Target, a DUF1653 domain-containing protein: MQPAAGIYRHYKGQRYRVLGTAHHSETMEPLVVYQALYGEHGLWVRPAAMFCETVELEGEPIPRFALEQADSDDTPDNPSTGTSS

Starting minibinder, 93 residues: SREEIEAAIRRLASALRNGYDAIVFGYRPEELEGEKAALARENIFPFPAAEEGEEPILIVPAPRNNPEAMRDKVPKKYRKKFDRFVRRMRRRQ

This is the structural model for those sequences.
Amino acid sequence: MQPAAGIYRHYKGQRYRVLGTAHHSETMEPLVVYQALYGEHGLWVRPAAMFCETVELEGEPIPRFALEQADSDDTPDNPSTGTSS
Amino acid sequence: SREEIEAAIRRLASALRNGYDAIVFGYRPEELEGEKAALARENIFPFPAAEEGEEPILIVPAPRNNPEAMRDKVPKKYRKKFDRFVRRMRRRQ
């Protein structure tokens, strides 16, 4: 499970930049590496499963982190792989 | 310092964009005393705890196709864990 790199919004309202995925040296579990876009802009690392889970807000299931803007890798236009945008 | 942390984050982000894997170790600051400049030259970064109550982490970016190239750059105290990780990852592939 590898969330796309980009700008995410935490359900409490603050934004983060996901830089990519890492692995824990001992458990080998996938981790998401991300940076706060507020305060001291600190670096965070959390299990990918927790990053990608839903939480309940006022009875509604919402994503803990919602993707707002995916990083563009030099504009993925008309690649031969059949992806379009 | 804050400037050093920001620079480390930018270099880590660049490595991840360029196809590097990343391996995360917990570390104790006293174990790496005096080594930060050498580690930075090799793109290995200790990051302080993001908030009080969190643990500091060491992040080792490594090329996906040849992670062993980083072995001699990894601090000695983490080398056996690094070797075990690389061996275990190869078995999963």

The site spans target strand residues Leu19 to His24, Met28, Leu31, Val33, Gln35 and Leu43 to Arg46, plus loop residues Ser25 to Thr27 and Glu40 to Gly42. Nothing here is measured: all structures and outcomes are computed.

Each candidate mutates the reference, the best binder so far, and replaces it only by coming out ahead.

## Candidate 1: position 92

Binder Arg92, in helix 4, rests against target Met28. What does Arg92 to Met do?

Prediction: The mutation is tolerated, with about the same computed affinity. Met92 only grazes Met28, suggesting that this contact contributes little.

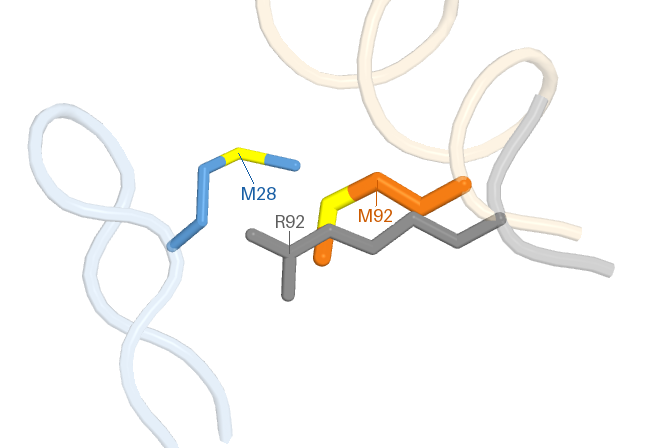
Arg92 to Met near target Met28, with the old side chain gray, the new one orange and target residues blue. Each close-up shows one of several predicted models, with close polar atoms joined by dashes; the discussion ignores those that don't recur across predictions.

## Candidate 2: positions 24 and 54

Binder Val24 makes backbone hydrogen bonds with target His23 and Ser25 and touches Leu31, while binder Glu54 forms a salt bridge with target Arg46. What follows from Val24 to Thr with Glu54 to Tyr?

Prediction: Computed affinity is far lower. Thr24 keeps valine's contacts, and Tyr54 trades the salt bridge for packing on target Trp44. Either a partly buried hydroxyl or the lost charge pair could be responsible.

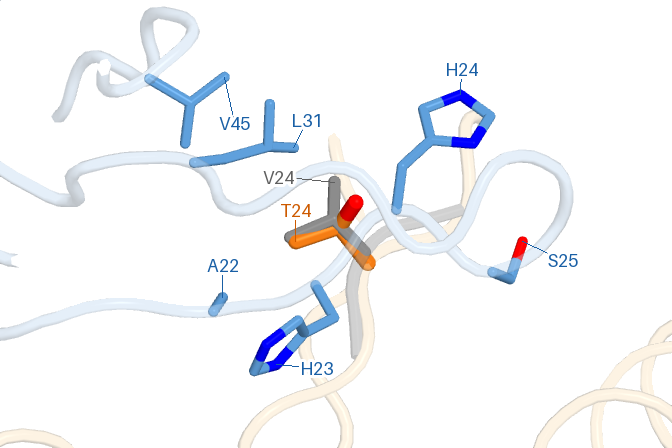
Val24 to Thr beside target His23, Ser25 and Leu31.

## Candidate 3: positions 16 and 50

Binder Leu16, in helix 1, covers target Leu19 and Gly20, and binder loop residue Ala50 touches target Trp44. How does Leu16 to Asn with Ala50 to Val fare?

Prediction: The pair is predicted to be severely damaging, and no reliable binding arrangement emerges. A polar amide probably suits the nonpolar patch poorly, though Val50 may contribute.

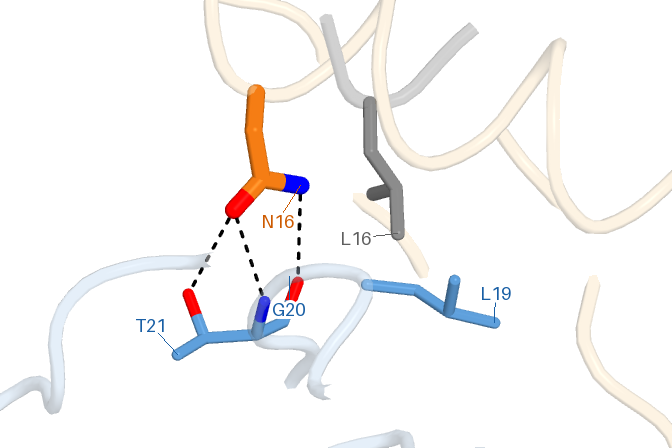
Leu16 to Asn near target Leu19, Gly20 and Thr21.

## Candidate 4: position 24

Binder Val24 sits in strand 1, its side chain against target Leu31. What about Val24 to Leu?

Prediction: This candidate comes out behind. Leu24 keeps the backbone bonds and additionally reaches target His24 and Val45, so extra contact is no guarantee of a gain. Valine's compact shape and preference for strands may fit better.

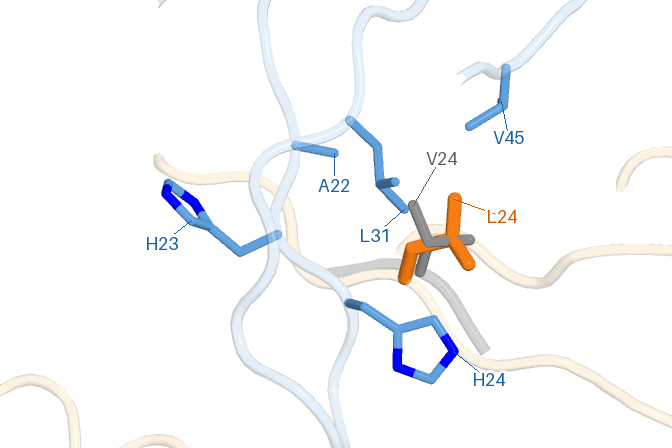
Val24 to Leu among target His24, Leu31 and Val45.

## Candidate 5: position 6

Binder Glu6, in helix 1, brushes target Gln35 and His41. What is the effect of Glu6 to Arg?

Prediction: Computed affinity is higher, and Arg6 is carried forward in the new reference. It only skims target Glu40, so the benefit may come from placing a positive charge, instead of a negative one, near that acidic residue.

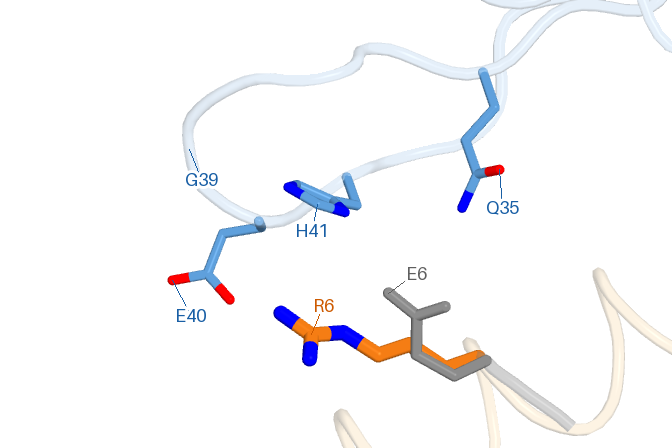
Glu6 to Arg near target Gln35, Glu40 and His41.

## Candidate 6: positions 26 and 70

Neither binder Gly26, in strand 1, nor Met70, in helix 3, consistently touches the target. What happens with Gly26 to Asp and Met70 to Gln?

Prediction: Expected affinity is essentially unchanged. Asp26 hydrogen-bonds to target His24, while Gln70 makes no lasting contact. The cost of removing water from the polar groups may offset the new bond.

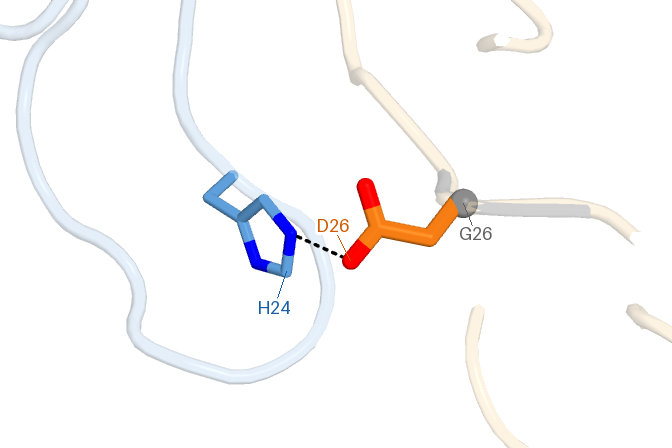
Gly26 to Asp beside target His24.

## Candidate 7: position 9

Binder Ile9, in helix 1, lies against target Gln35 and Leu43. How does Ile9 to Met compare?

Prediction: The mutation is computed to be highly unfavorable. Met9 retains those contacts and adds target Gly42, but binder Leu12 loses touch with target Leu43. The longer side chain may disturb how the helix sits.

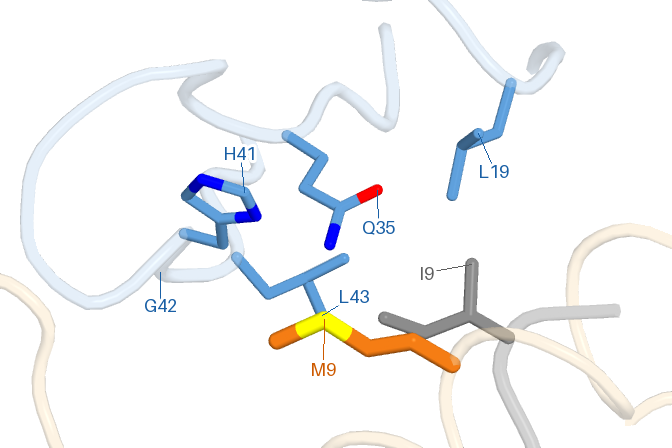
Ile9 to Met among target Gln35, Gly42 and Leu43.

## Candidate 8: position 9 again

With the same target neighbors, Gln35 and Leu43, what does binder Ile9 to Val do?

Prediction: It is expected to reduce affinity. Val9 touches target Leu19 and Gln35 but misses Leu43, while binder Leu12 and Arg2 lose target Leu43 and Glu40, respectively. With both a longer and a shorter replacement behind, isoleucine's particular shape seems to matter.

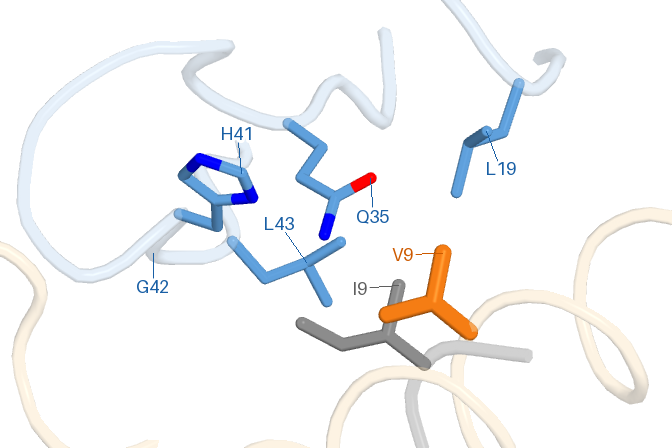
Ile9 to Val near target Leu19, Gln35 and Leu43.

## Candidate 9: positions 5 and 89

Binder Ile5, in helix 1, has no persistent target contact, and binder Met89, in helix 4, meets target Met28. What comes of Ile5 to Gln with Met89 to Trp?

Prediction: The candidate falls far behind. Trp89 still meets Met28 and Gln5 stays clear of the target, but the binder shifts. Its Tyr27 gains target His24 and Leu31, its Arg2 stops packing on target Glu40, and its Leu12 and Phe47 leave target Leu43. Either mutation could drive the movement.

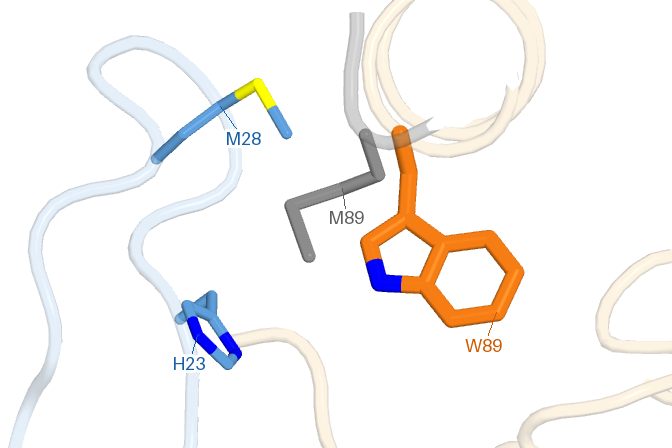
Met89 to Trp near target His23 and Met28.

## Candidate 10: position 25

Binder Phe25, in strand 1, leans on target Ser25. What does Phe25 to Ile change?

Prediction: Expected affinity drops sharply. Ile25 hardly reaches Ser25. Binder Val24 gains target His24, but binder Leu12 and Leu16 lose target Leu43 and Gly20, respectively. The flat ring may help position the surrounding interface.

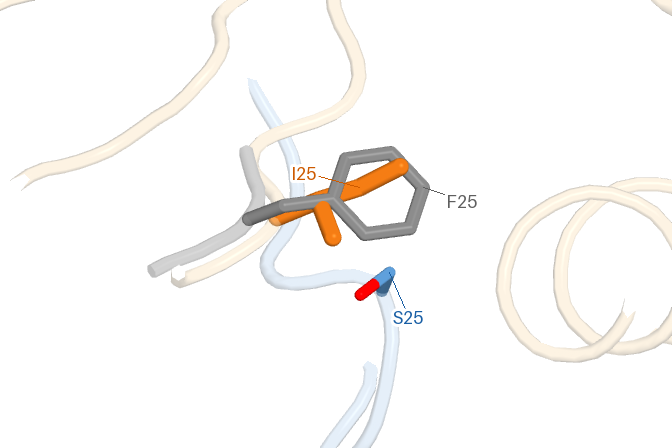
Phe25 to Ile beside target Ser25.

## Candidate 11: positions 2 and 47

Binder Arg2 forms a salt bridge with target Glu40, and binder Phe47, in strand 2, contacts target Leu43. How does Arg2 to Leu with Phe47 to Leu perform?

Prediction: The combination is computed to be unfavorable. Leu47 still touches Leu43, but Leu2 has no stable target partner. Binder Ala22 gains a backbone bond to target Thr21, while binder Leu12 loses target Leu43 and binder Glu51 loses target Trp44 and Arg46. The missing salt bridges may explain the decline, though neither mutation is isolated.

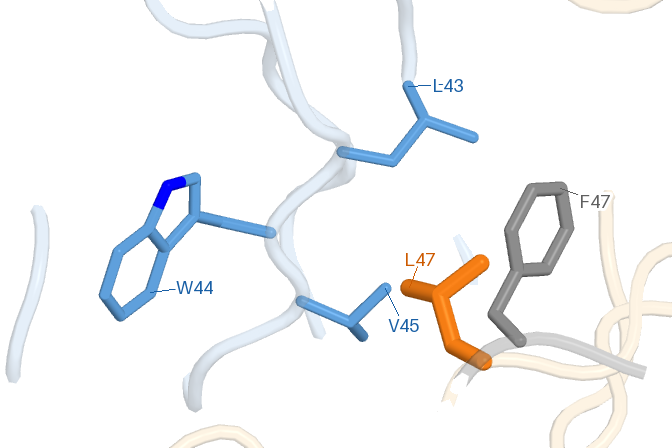
Phe47 to Leu near target Leu43, Trp44 and Val45.

## Candidate 12: position 22

Binder Ala22, in strand 1, faces the target's own Ala22 and makes a backbone hydrogen bond with target His23. What is the result of Ala22 to Arg?

Prediction: This is predicted to be very damaging, leaving no dependable model of the complex. The paired strands probably lack room for a long, charged side chain.

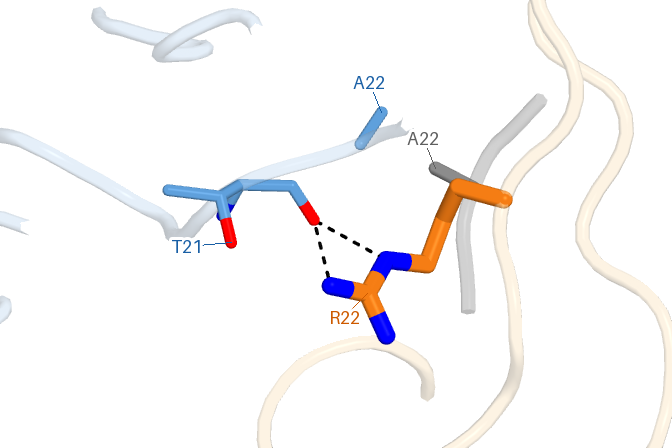
Binder Ala22 to Arg opposite target Thr21 and Ala22.

## Candidate 13: position 88

Binder Arg88, in helix 4, hydrogen-bonds to the backbone of target Glu26 and touches Met28. Where does Arg88 to Ala leave the design?

Prediction: It comes out about level with the reference. Ala88 keeps the Met28 contact without the hydrogen bond, which therefore seems dispensable.

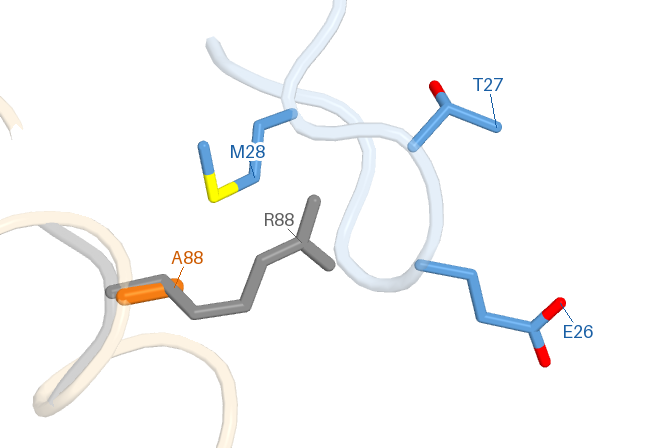
Arg88 to Ala near target Glu26 and Met28.

## Candidate 14: positions 16 and 92

Binder Leu16 packs against target Leu19 and Gly20, and binder Arg92 against target Met28. What do Leu16 to Ser and Arg92 to Val do together?

Prediction: Computed affinity is much lower, and the binder's placement becomes uncertain. Position 92 accepts methionine, and both candidates with a polar residue at 16 fall far behind, so losing leucine is the likelier cause, though it is never tested alone.

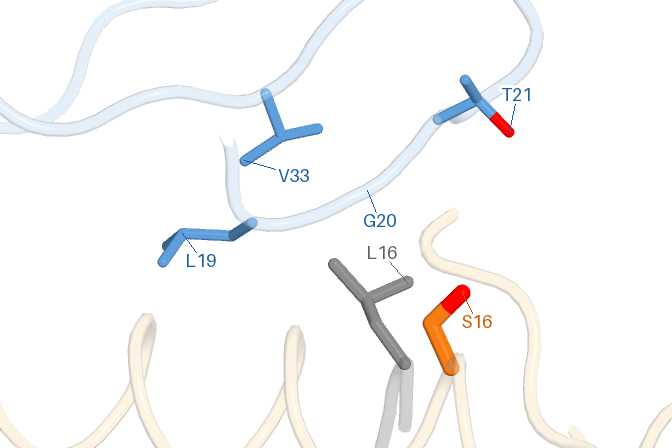
Leu16 to Ser, overlaid on the reference pose, near target Leu19, Gly20 and Val33.

## Candidate 15: positions 2 and 13

In helix 1, binder Arg2 pairs with target Glu40 and binder Ala13 touches target Leu19. What about Arg2 to Gln with Ala13 to Met?

Prediction: The pair is expected to reduce affinity. Gln2 only brushes Glu40, and Met13 stays on Leu19. Binder Arg17 gains a salt bridge with target Asp71 but nears the like-charged target Arg17. Losing the Glu40 charge pair or crowding at position 13 could be the cause.

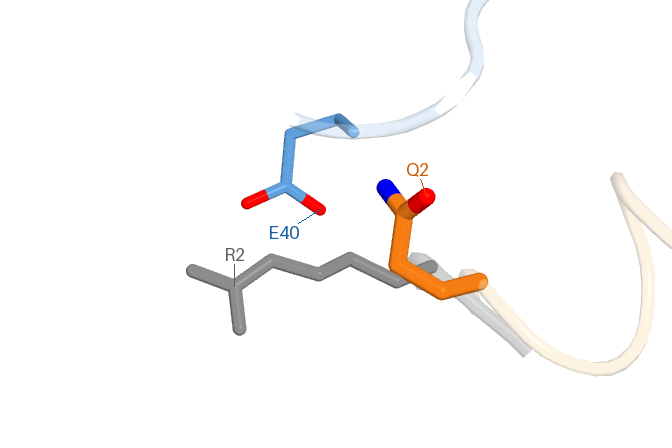
Arg2 to Gln beside target Glu40.

## Candidate 16: position 81

Binder Lys81, in helix 4, forms a salt bridge with target Glu26. How does Lys81 to Arg fare?

Prediction: Computed affinity hardly moves. Arg81 makes only glancing contact with Glu26, so a nearby positive charge may suffice, or the bridge may matter little.

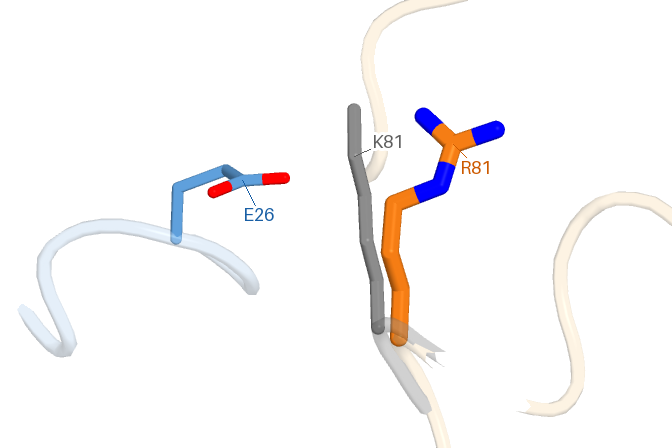
Lys81 to Arg near target Glu26.

## Candidate 17: position 25 again

Binder Phe25 rests on target Ser25. What follows from Phe25 to Tyr?

Prediction: The mutation is predicted to be tolerated, with no clear gain. Tyr25 preserves the Ser25 contact. Set beside the isoleucine result, this suggests that the aromatic ring is what counts.

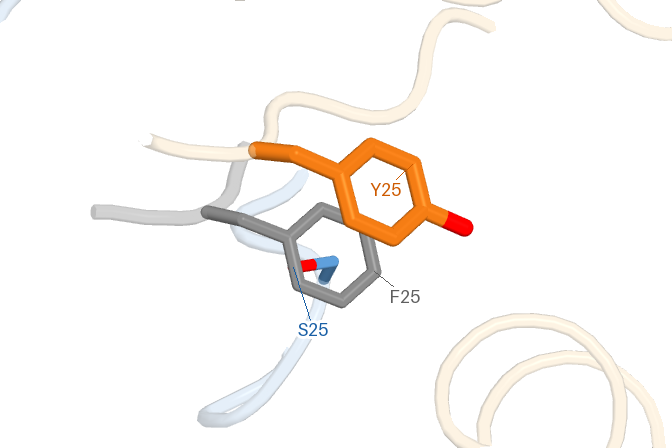
Phe25 to Tyr beside target Ser25.

## Candidate 18: positions 21 and 89

Binder Asp21, in strand 1, makes no consistent target contact, and binder Met89 touches target Met28. What happens with Asp21 to Val and Met89 to Trp?

Prediction: The pair is expected to enhance affinity, and both mutations join the reference. Val21 grazes target His23, while Trp89 covers both His23 and Met28. The broad ring may improve packing, and valine may steady the strand. Trp89 also appears in candidate 9, which falls far behind, so the accompanying mutation seems to matter and tryptophan cannot take sole credit.

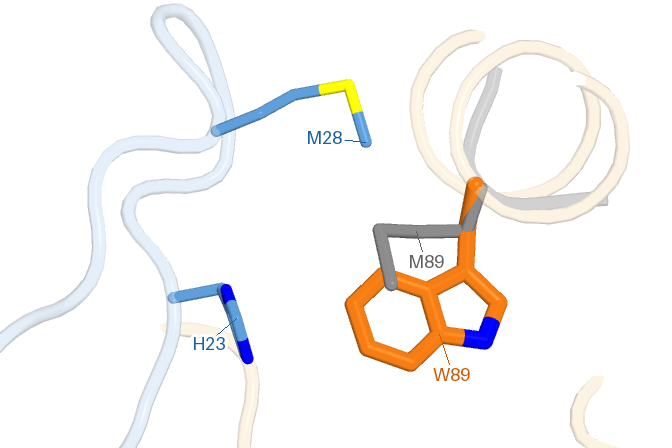
Met89 to Trp against target His23 and Met28.

## Candidate 19: positions 85 and 88

In helix 4, binder Phe85 spans target His23, Ser25 and Met28, while binder Arg88 contacts target Glu26 and Met28. What is the effect of Phe85 to Asn with Arg88 to Val?

Prediction: The candidate is computed to be strongly unfavorable, with no trustworthy bound arrangement. Since position 88 tolerates alanine, losing the Phe85 ring is the likelier cause, although valine could also weaken the helix.

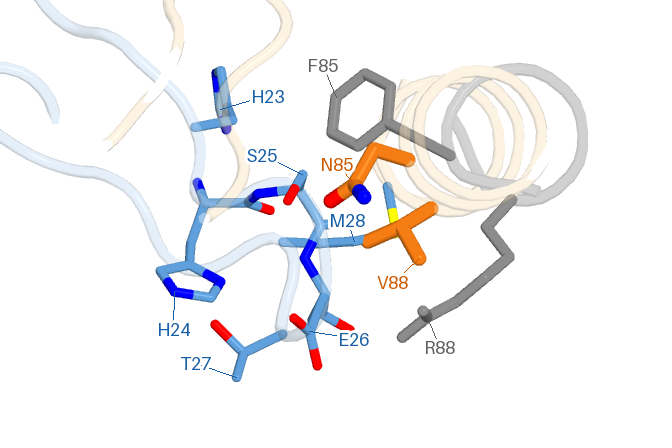
Phe85 to Asn and Arg88 to Val, overlaid on the reference pose, near target His23, Ser25, Glu26 and Met28.

## What the target wants

The best design overall is candidate 18, which carries Glu6 to Arg, Asp21 to Val and Met89 to Trp. Its interface is modelled with confidence, and its predicted affinity is higher than that of the starting binder.

Final sequence: SREEIRAAIRRLASALRNGYVAIVFGYRPEELEGEKAALARENIFPFPAAEEGEEPILIVPAPRNNPEAMRDKVPKKYRKKFDRFVRRWRRRQ

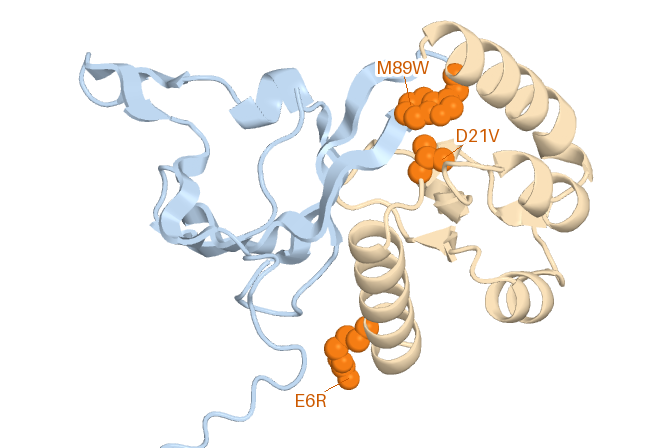
The final complex, with the target pale blue, the binder pale orange and side chains that differ from the start as orange spheres.

The predictions favor a binder strand paired with the target backbone at His23 and Ser25, with a small residue at binder position 22, valine at 24 and an aromatic ring at 25. In helix 1, they favor isoleucine at 9 against target Gln35 and Leu43, and positive charge at 6 near target Glu40. Paired mutations also suggest keeping binder Arg2 near that glutamate, Leu16 over target Leu19 and Gly20, and an acidic residue at binder position 54 near target Arg46.

Around target His23 and Met28, the preferred arrangement is binder Phe85 with Trp89, the latter accompanied by Val21. Binder positions 81, 88 and 92 accept the single replacements tried without a predicted gain.

The predictions argue against bulk at binder position 22, resizing Ile9 or Val24, removing the ring at 25 and, less directly, polar replacements for Leu16 or Phe85. They favor a close fit over simply adding contacts.